The starting design is a 65-residue minibinder modelled against the CRISPR-associated endoribonuclease Cas2 from Marichromatium.

Target sequence: MARKQLFLLAYDIADDGRRNRVHREATDLGIALQYSVFLIPATVAEIDRFVVLIGGIIDQRADDIRVYPLPSRLEVWRRGRQSLPAGMALEMDGPLGDAVSRLVGNRELD

Starting design: SVNLYSADGFVFLEFDGQFILAFKEDPENLDLVIDILKDILKKTKDPEERKQIKQMIEIVKKLKQ

Backbone model:
Amino acid sequence: MARKQLFLLAYDIADDGRRNRVHREATDLGIALQYSVFLIPATVAEIDRFVVLIGGIIDQRADDIRVYPLPSRLEVWRRGRQSLPAGMALEMDGPLGDAVSRLVGNRELD
Amino acid sequence: SVNLYSADGFVFLEFDGQFILAFKEDPENLDLVIDILKDILKKTKDPEERKQIKQMIEIVKKLKQ
């Protein structure tokens, strides 16, 4: 019933305390792609609850938070040997995996 | 840092040399990539990185033609 999908969270928070709190909440749900950009596997209900939680932390006038629903057929790849969190798609073999290998160097993708 | 690649009907966003998001080249996905890059640009301070991200946005816009 409740289908997980991928969301991209990007935030720019002015206050160190609020930023640390948002970072902790985001880390509980997903992984950091880079500073203040997270990949979150979640149902729509889960992401909605997260947005409410963060809304209680941020200063609406000073802070910016964006959540993007990612395409259902998005492929996610990770260099190195660390596994992706549960609920994220990883396809190493197949047409897309082949294209990624040609583009970014194949011995770095696992 | 963020890098952009285009190949075989896909656009790739690579984050910190570690994570790659692969988007099929259709208008909705290309608009999404542009929005994401604009958000990253807004919080990027380094002038060289900002220049590179602006160039990435222009590349994706041309792919939409």

The binder's third strand pairs with the target strand running from Glu75 to Arg79. Its second strand rests Phe12 on the target's helical Leu96, Ala99, Val100 and Leu103, while its first helix lies across the target's Arg66, Tyr68 and Leu70. All structures and outcomes here are computed, so even a plausible binding effect is a prediction without a measurement behind it. Mutations always refer to the binder, and the starting design is the current lead until another replaces it.

## Trial 1: S1A and I36W

With S1A and I36W, predicted affinity decreases sharply. The variant has no reliable pose from which to read contacts. In the current lead, Ser1 hydrogen-bonds to the target's Gln34 through backbone, which alanine could also do, and Ile36 sits against the target's Leu8 and Tyr68. Tryptophan may be too bulky for that spot.

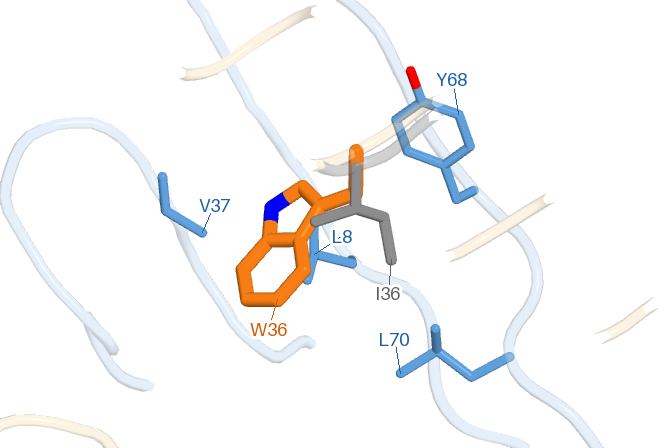
I36W laid onto the earlier design's pose near Leu8, Val37 and Tyr68, with the old side chain gray, the new one orange and target residues blue. Throughout, dashed lines are the polar contacts of just the one model drawn; the text goes by what most predictions agree on, which may be fewer bonds.

## Trial 2: F19V and L21A

F19V with L21A makes a far poorer predicted binder, again without a dependable pose. Both mutations shrink third-strand side chains: Phe19 covers the target's Ile31, Leu33 and Arg78, and Leu21 meets its Leu74 and Val76. Either could be responsible, though alanine would keep little of leucine's hydrophobic contact.

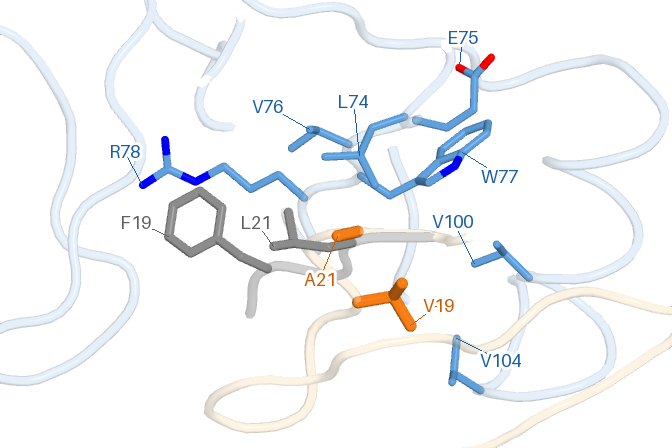
F19V and L21A superimposed on the earlier design's pose, beside target Leu74, Val76 and Arg78.

## Trial 3: E14D and L21G

Predicted affinity falls steeply with E14D and L21G, and the model cannot place the binder with confidence. Shortening Glu14 may strain its salt bridge to the target's Arg79. Glycine removes the Leu21 side chain and tends to destabilize strands. Together with trial 2, this suggests that Leu21 matters, although it is not mutated alone in either.

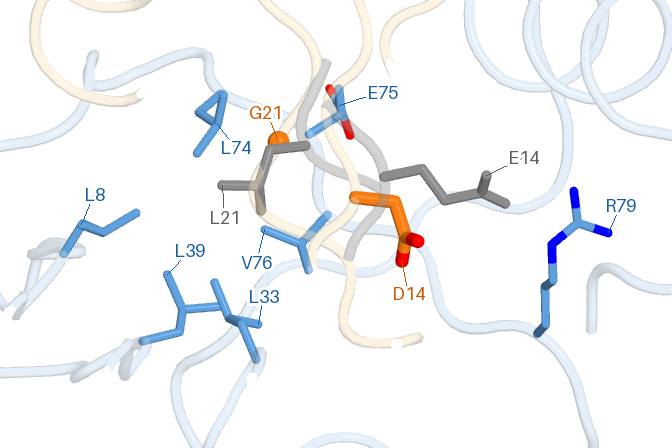
E14D and L21G laid onto the earlier design's pose, with target Leu74, Val76 and Arg79.

## Trial 4: F15Y and I20F

The F15Y and I20F variant is a much poorer predicted binder, with an uncertain pose. Phe15 normally lies against the target's Leu33 and Gln34, and Ile20 pairs its backbone with the target's Trp77. An added hydroxyl or a larger ring could disturb these neighboring strands, but the contacts cannot say which.

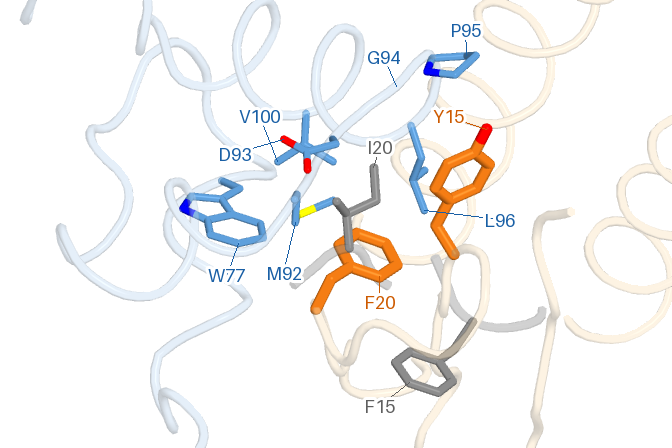
I20F and F15Y, with target Trp77, Met92, Leu96 and Val100.

## Trial 5: Y5A and Q18E

With Y5A and Q18E, predicted affinity increases. Ala5 still touches the target's Leu103, so that contact does not require a ring. Glu18 keeps the backbone hydrogen bond to the target's Arg79, and forms a salt bridge with Arg78 where glutamine only leaned against it. A negative charge plausibly suits this arginine-rich stretch, though either mutation may contribute. Both carry forward in the new current lead.

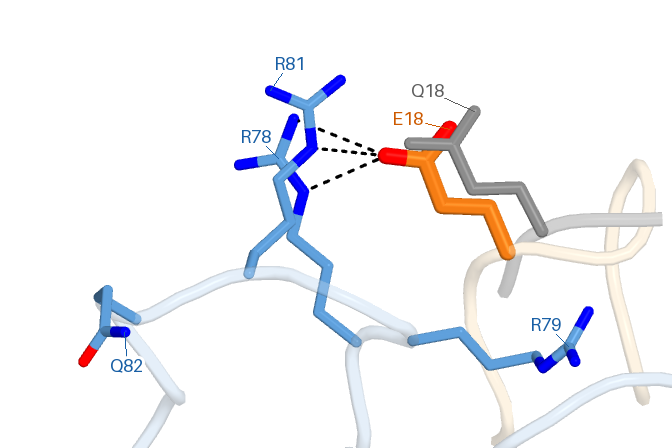
Q18E beside target Arg78, Arg79 and Arg81.

## Trial 6: A5L and L32Y

Adding A5L and L32Y decreases predicted affinity greatly and leaves the pose unresolved. Position 5 has already accommodated both tyrosine and alanine, so suspicion falls more on L32Y. Leu32 nestles against the target's Tyr68, Leu70 and Pro71, where a longer, rigid side chain may not fit.

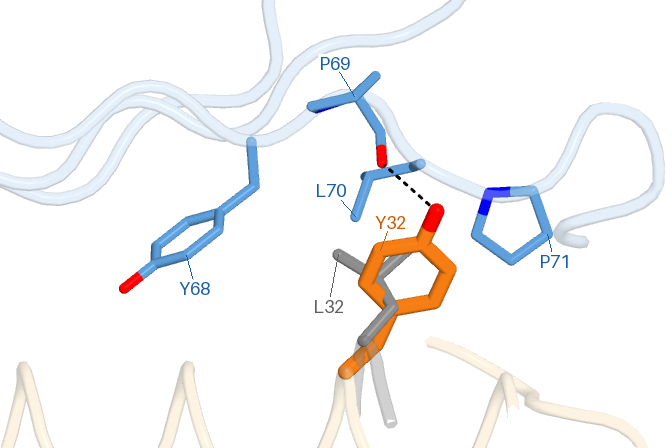
L32Y with target Tyr68, Leu70 and Pro71.

## Trial 7: S1N and E18Y

S1N and E18Y give a poorer predicted binder. Asn1 retains the hydrogen bond to the target's Gln34. Tyr18 preserves the strand pairing but gives up the salt bridge to the target's Arg78, a likely cost. Elsewhere, Phe12 loses the target's Leu96 and Ala99, and Ile20 loses its Leu103.

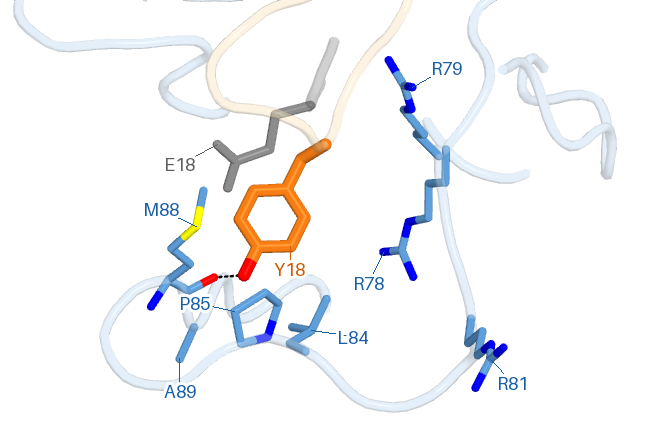
E18Y among target Arg78, Arg79, Arg81 and Leu84.

## Trial 8: F23H and K42Y

A large decrease in predicted affinity follows F23H and K42Y, and no trustworthy pose emerges. Phe23 fills a nonpolar patch formed by the target's Leu70, Pro71 and Leu74, which the more polar histidine probably suits less well. Replacing Lys42 removes a like charge near the target's Arg66, but any benefit is invisible here.

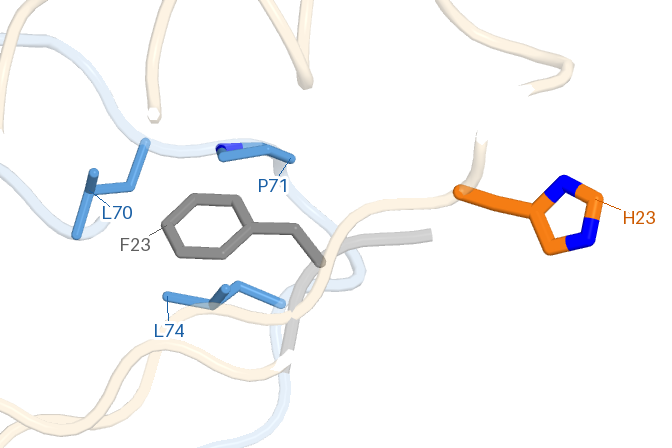
F23H overlaid on the earlier design's pose, against target Leu70, Pro71 and Leu74.

## Trial 9: F19L and K42L

Combining F19L with K42L yields a far poorer predicted binder. Leu19 keeps the target's Leu33 and Arg78 but no longer reaches Ile31, Leu42 makes no lasting target contact, and Asp16 loses the target's Gln34. These modest changes do not explain so large a drop. Removing an apparent charge clash evidently does not guarantee a gain.

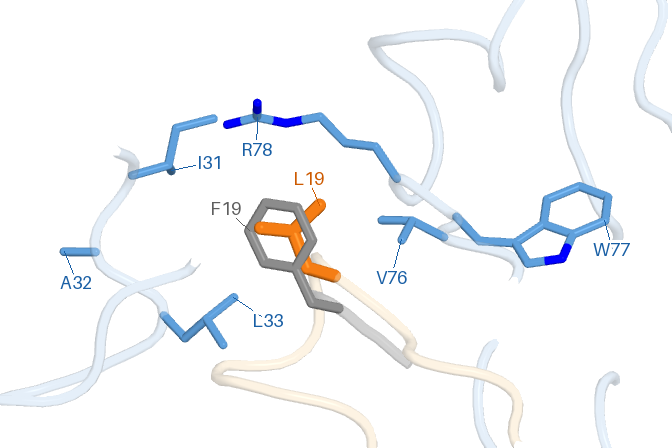
F19L near target Ile31, Leu33 and Arg78.

## Trial 10: A7V and D35V

Predicted affinity decreases markedly with A7V and D35V. Both positions previously just grazed the target, and now Val7 rests on its Ala99 and Val35 on its Tyr68. However, Ile36 loses that same tyrosine. Valine is a poor helix former, so Val35 may be unsettling the helix despite its new contact.

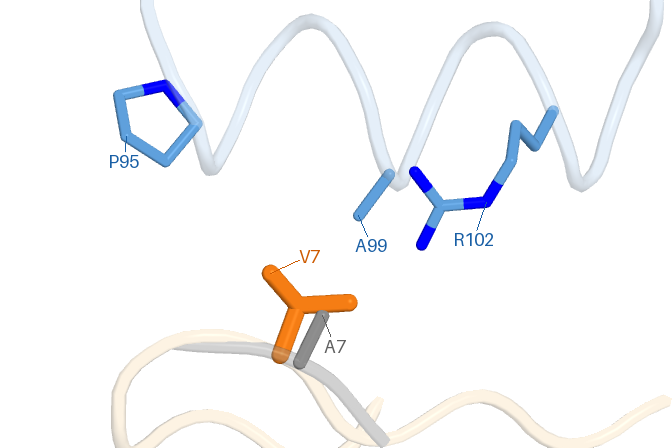
A7V beside target Pro95, Ala99 and Arg102.

## Trial 11: I20L and A22P

The variant carrying I20L and A22P is a poorer predicted binder. Leu20 keeps its contacts and adds side-chain packing on the target's Trp77, Leu21 gains the target's Leu33, and Pro22 touches its Leu74, Glu75 and Leu96. Yet Ala22's backbone hydrogen bond to the target's Glu75 disappears. Proline has no amide hydrogen to donate, and the broken pairing probably outweighs the extra packing.

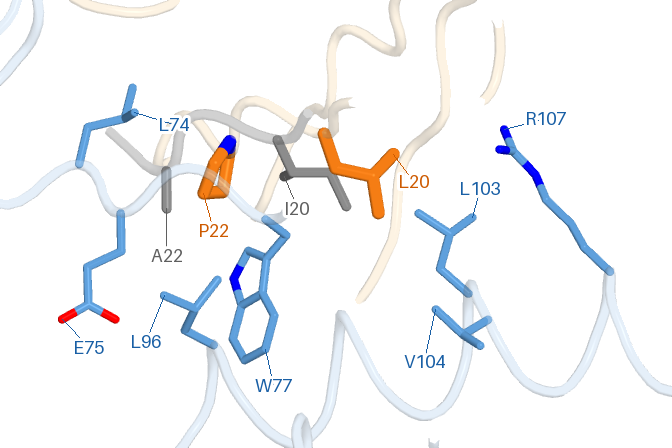
I20L and A22P with target Leu74, Glu75, Trp77 and Leu96.

## Trial 12: V2M and F23Y

V2M and F23Y bring a steep decrease in predicted affinity, with no convincing pose. Val2 only brushes the target's Gln34, whereas Phe23 lies firmly on its Leu70, Pro71 and Leu74. As in trial 8, a more polar ring at position 23 accompanies a large loss, suggesting that this patch prefers a purely hydrophobic partner.

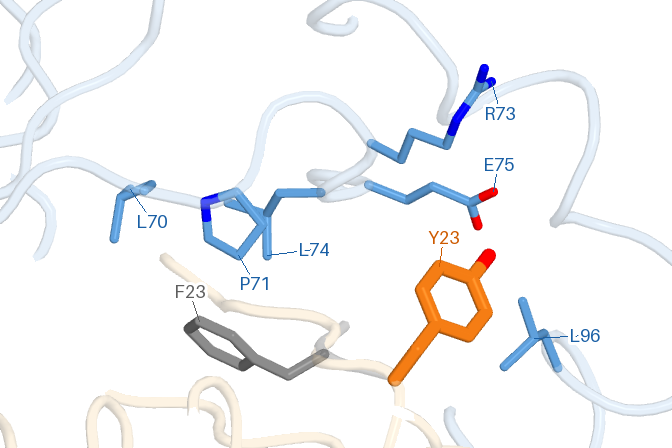
F23Y placed on the earlier design's pose, near target Leu70, Pro71 and Leu74.

## Trial 13: F19W and I20E

With F19W and I20E, predicted affinity is essentially unchanged. Trp19 keeps phenylalanine's contacts and extends to the target's Val76 and Trp77. Glu20 stays paired with Trp77 and leans on it, but loses the target's Leu103. Phe10 and Phe12 also lose the target's Leu96, and Phe12 its Val100. Gains and losses may cancel, and the current lead stays.

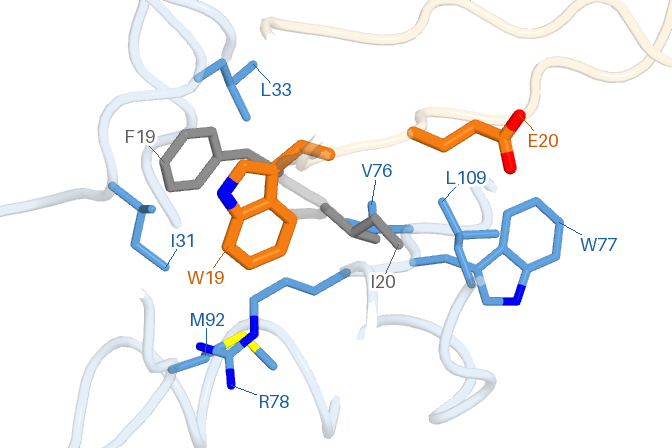
F19W and I20E with target Ile31, Leu33, Val76, Trp77 and Arg78.

## Trial 14: F19T and I20T

F19T and I20T produce a better predicted binder. Thr19 touches only the target's Leu33, and Thr20 keeps the pairing with its Trp77 while giving up Leu103. Phe12 loses the target's Ala99, but Leu21 gains its Leu39 and Val2 gains a backbone hydrogen bond to its Gln34.

Threonine favors strands, and the pair may let this edge settle more closely. Bulk at position 19 thus looks dispensable, which points toward the partner mutations in trials 2 and 9. Both threonines carry forward in the new current lead.

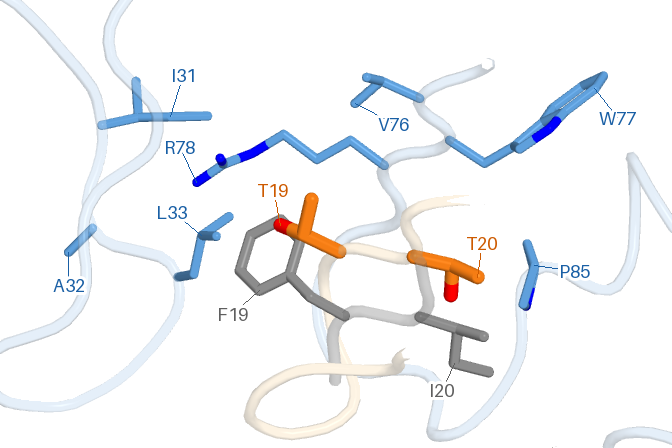
F19T and I20T alongside target Leu33, Val76, Trp77 and Arg78.

## Trial 15: S6V and D35P

Predicted affinity decreases heavily with S6V and D35P. Ser6 skims the target's Leu103, while Val6 has no persistent contact. Pro35 packs against the target's Tyr68, but proline within a helix tends to kink it. Consistent with a shift, Lys43 trades the target's Ala10 and Tyr11 for a hydrogen bond to its Tyr35 backbone. Val2 also loses its hydrogen bond.

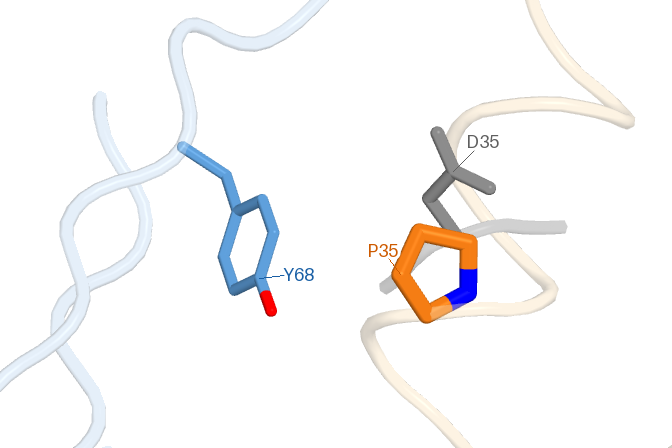
D35P next to target Tyr68.

## Trial 16: S6V and K43I

Pairing S6V with K43I leaves predicted affinity about level, and neither mutation is kept. Val6 again has no stable contact. Ile43 retains only the target's Asp12, shedding Ala10, Tyr11 and the salt bridge to Asp64, but also the repulsion from Arg66, which may compensate. Asp35 gains the target's Tyr68, while Ser1 and Val2 lose its Gln34 and Leu21 its Leu39. Since S6V appears tolerated here, D35P is the likelier cause of the previous loss.

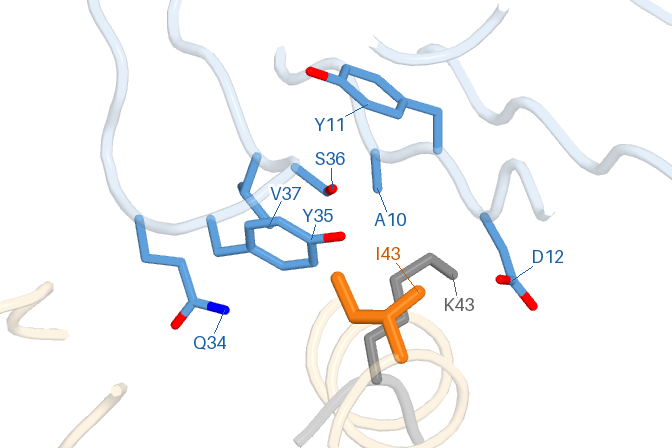
K43I near target Ala10, Tyr11 and Asp12.

## What the target wants

The best design comes from trial 14. It carries Y5A, Q18E, F19T and I20T, has a confidently modelled interface, and is a far better predicted binder than the start.

Final design: SVNLASADGFVFLEFDGETTLAFKEDPENLDLVIDILKDILKKTKDPEERKQIKQMIEIVKKLKQ

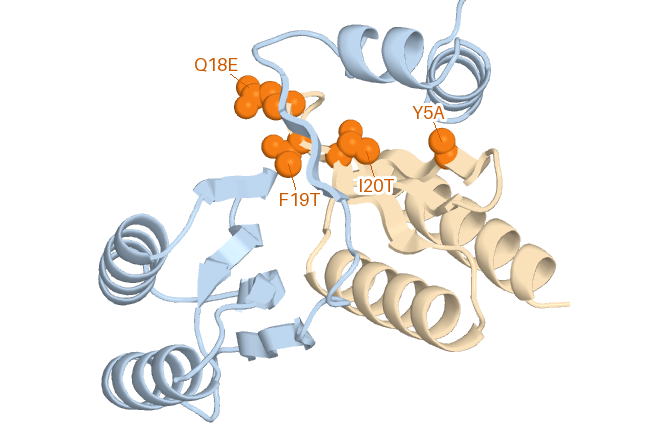
The whole final complex, with the target pale blue, the binder pale orange and side chains that differ from the start as orange spheres.

The predictions favor an intact third strand, with binder positions 18, 20 and 22 pairing to the target's Arg79, Trp77 and Glu75. Threonines at 19 and 20 do well together. Glutamate is favored at 18, although its salt bridge to the target's Arg78 is absent from the final model, and alanine suffices at 5.

Hydrophobic side chains appear to carry the rest: Leu21 on the target's Leu39, Leu74 and Val76; Phe23 on its Leu70, Pro71 and Leu74; Leu32 and Ile36 around its Tyr68; Phe12 on its Leu96 and Val100; and Phe15 on its Leu33 and Gln34.

Because mutations come in pairs, individual preferences remain inferences. With that caveat, the predictions disfavor shrinking Leu21, polar rings at 23, large aromatics at 32 or 36, proline at 22, valine or proline at 35, and replacing Lys42 with leucine or tyrosine. Extra contacts seem to count for little when they compromise the strand pairing or the helix.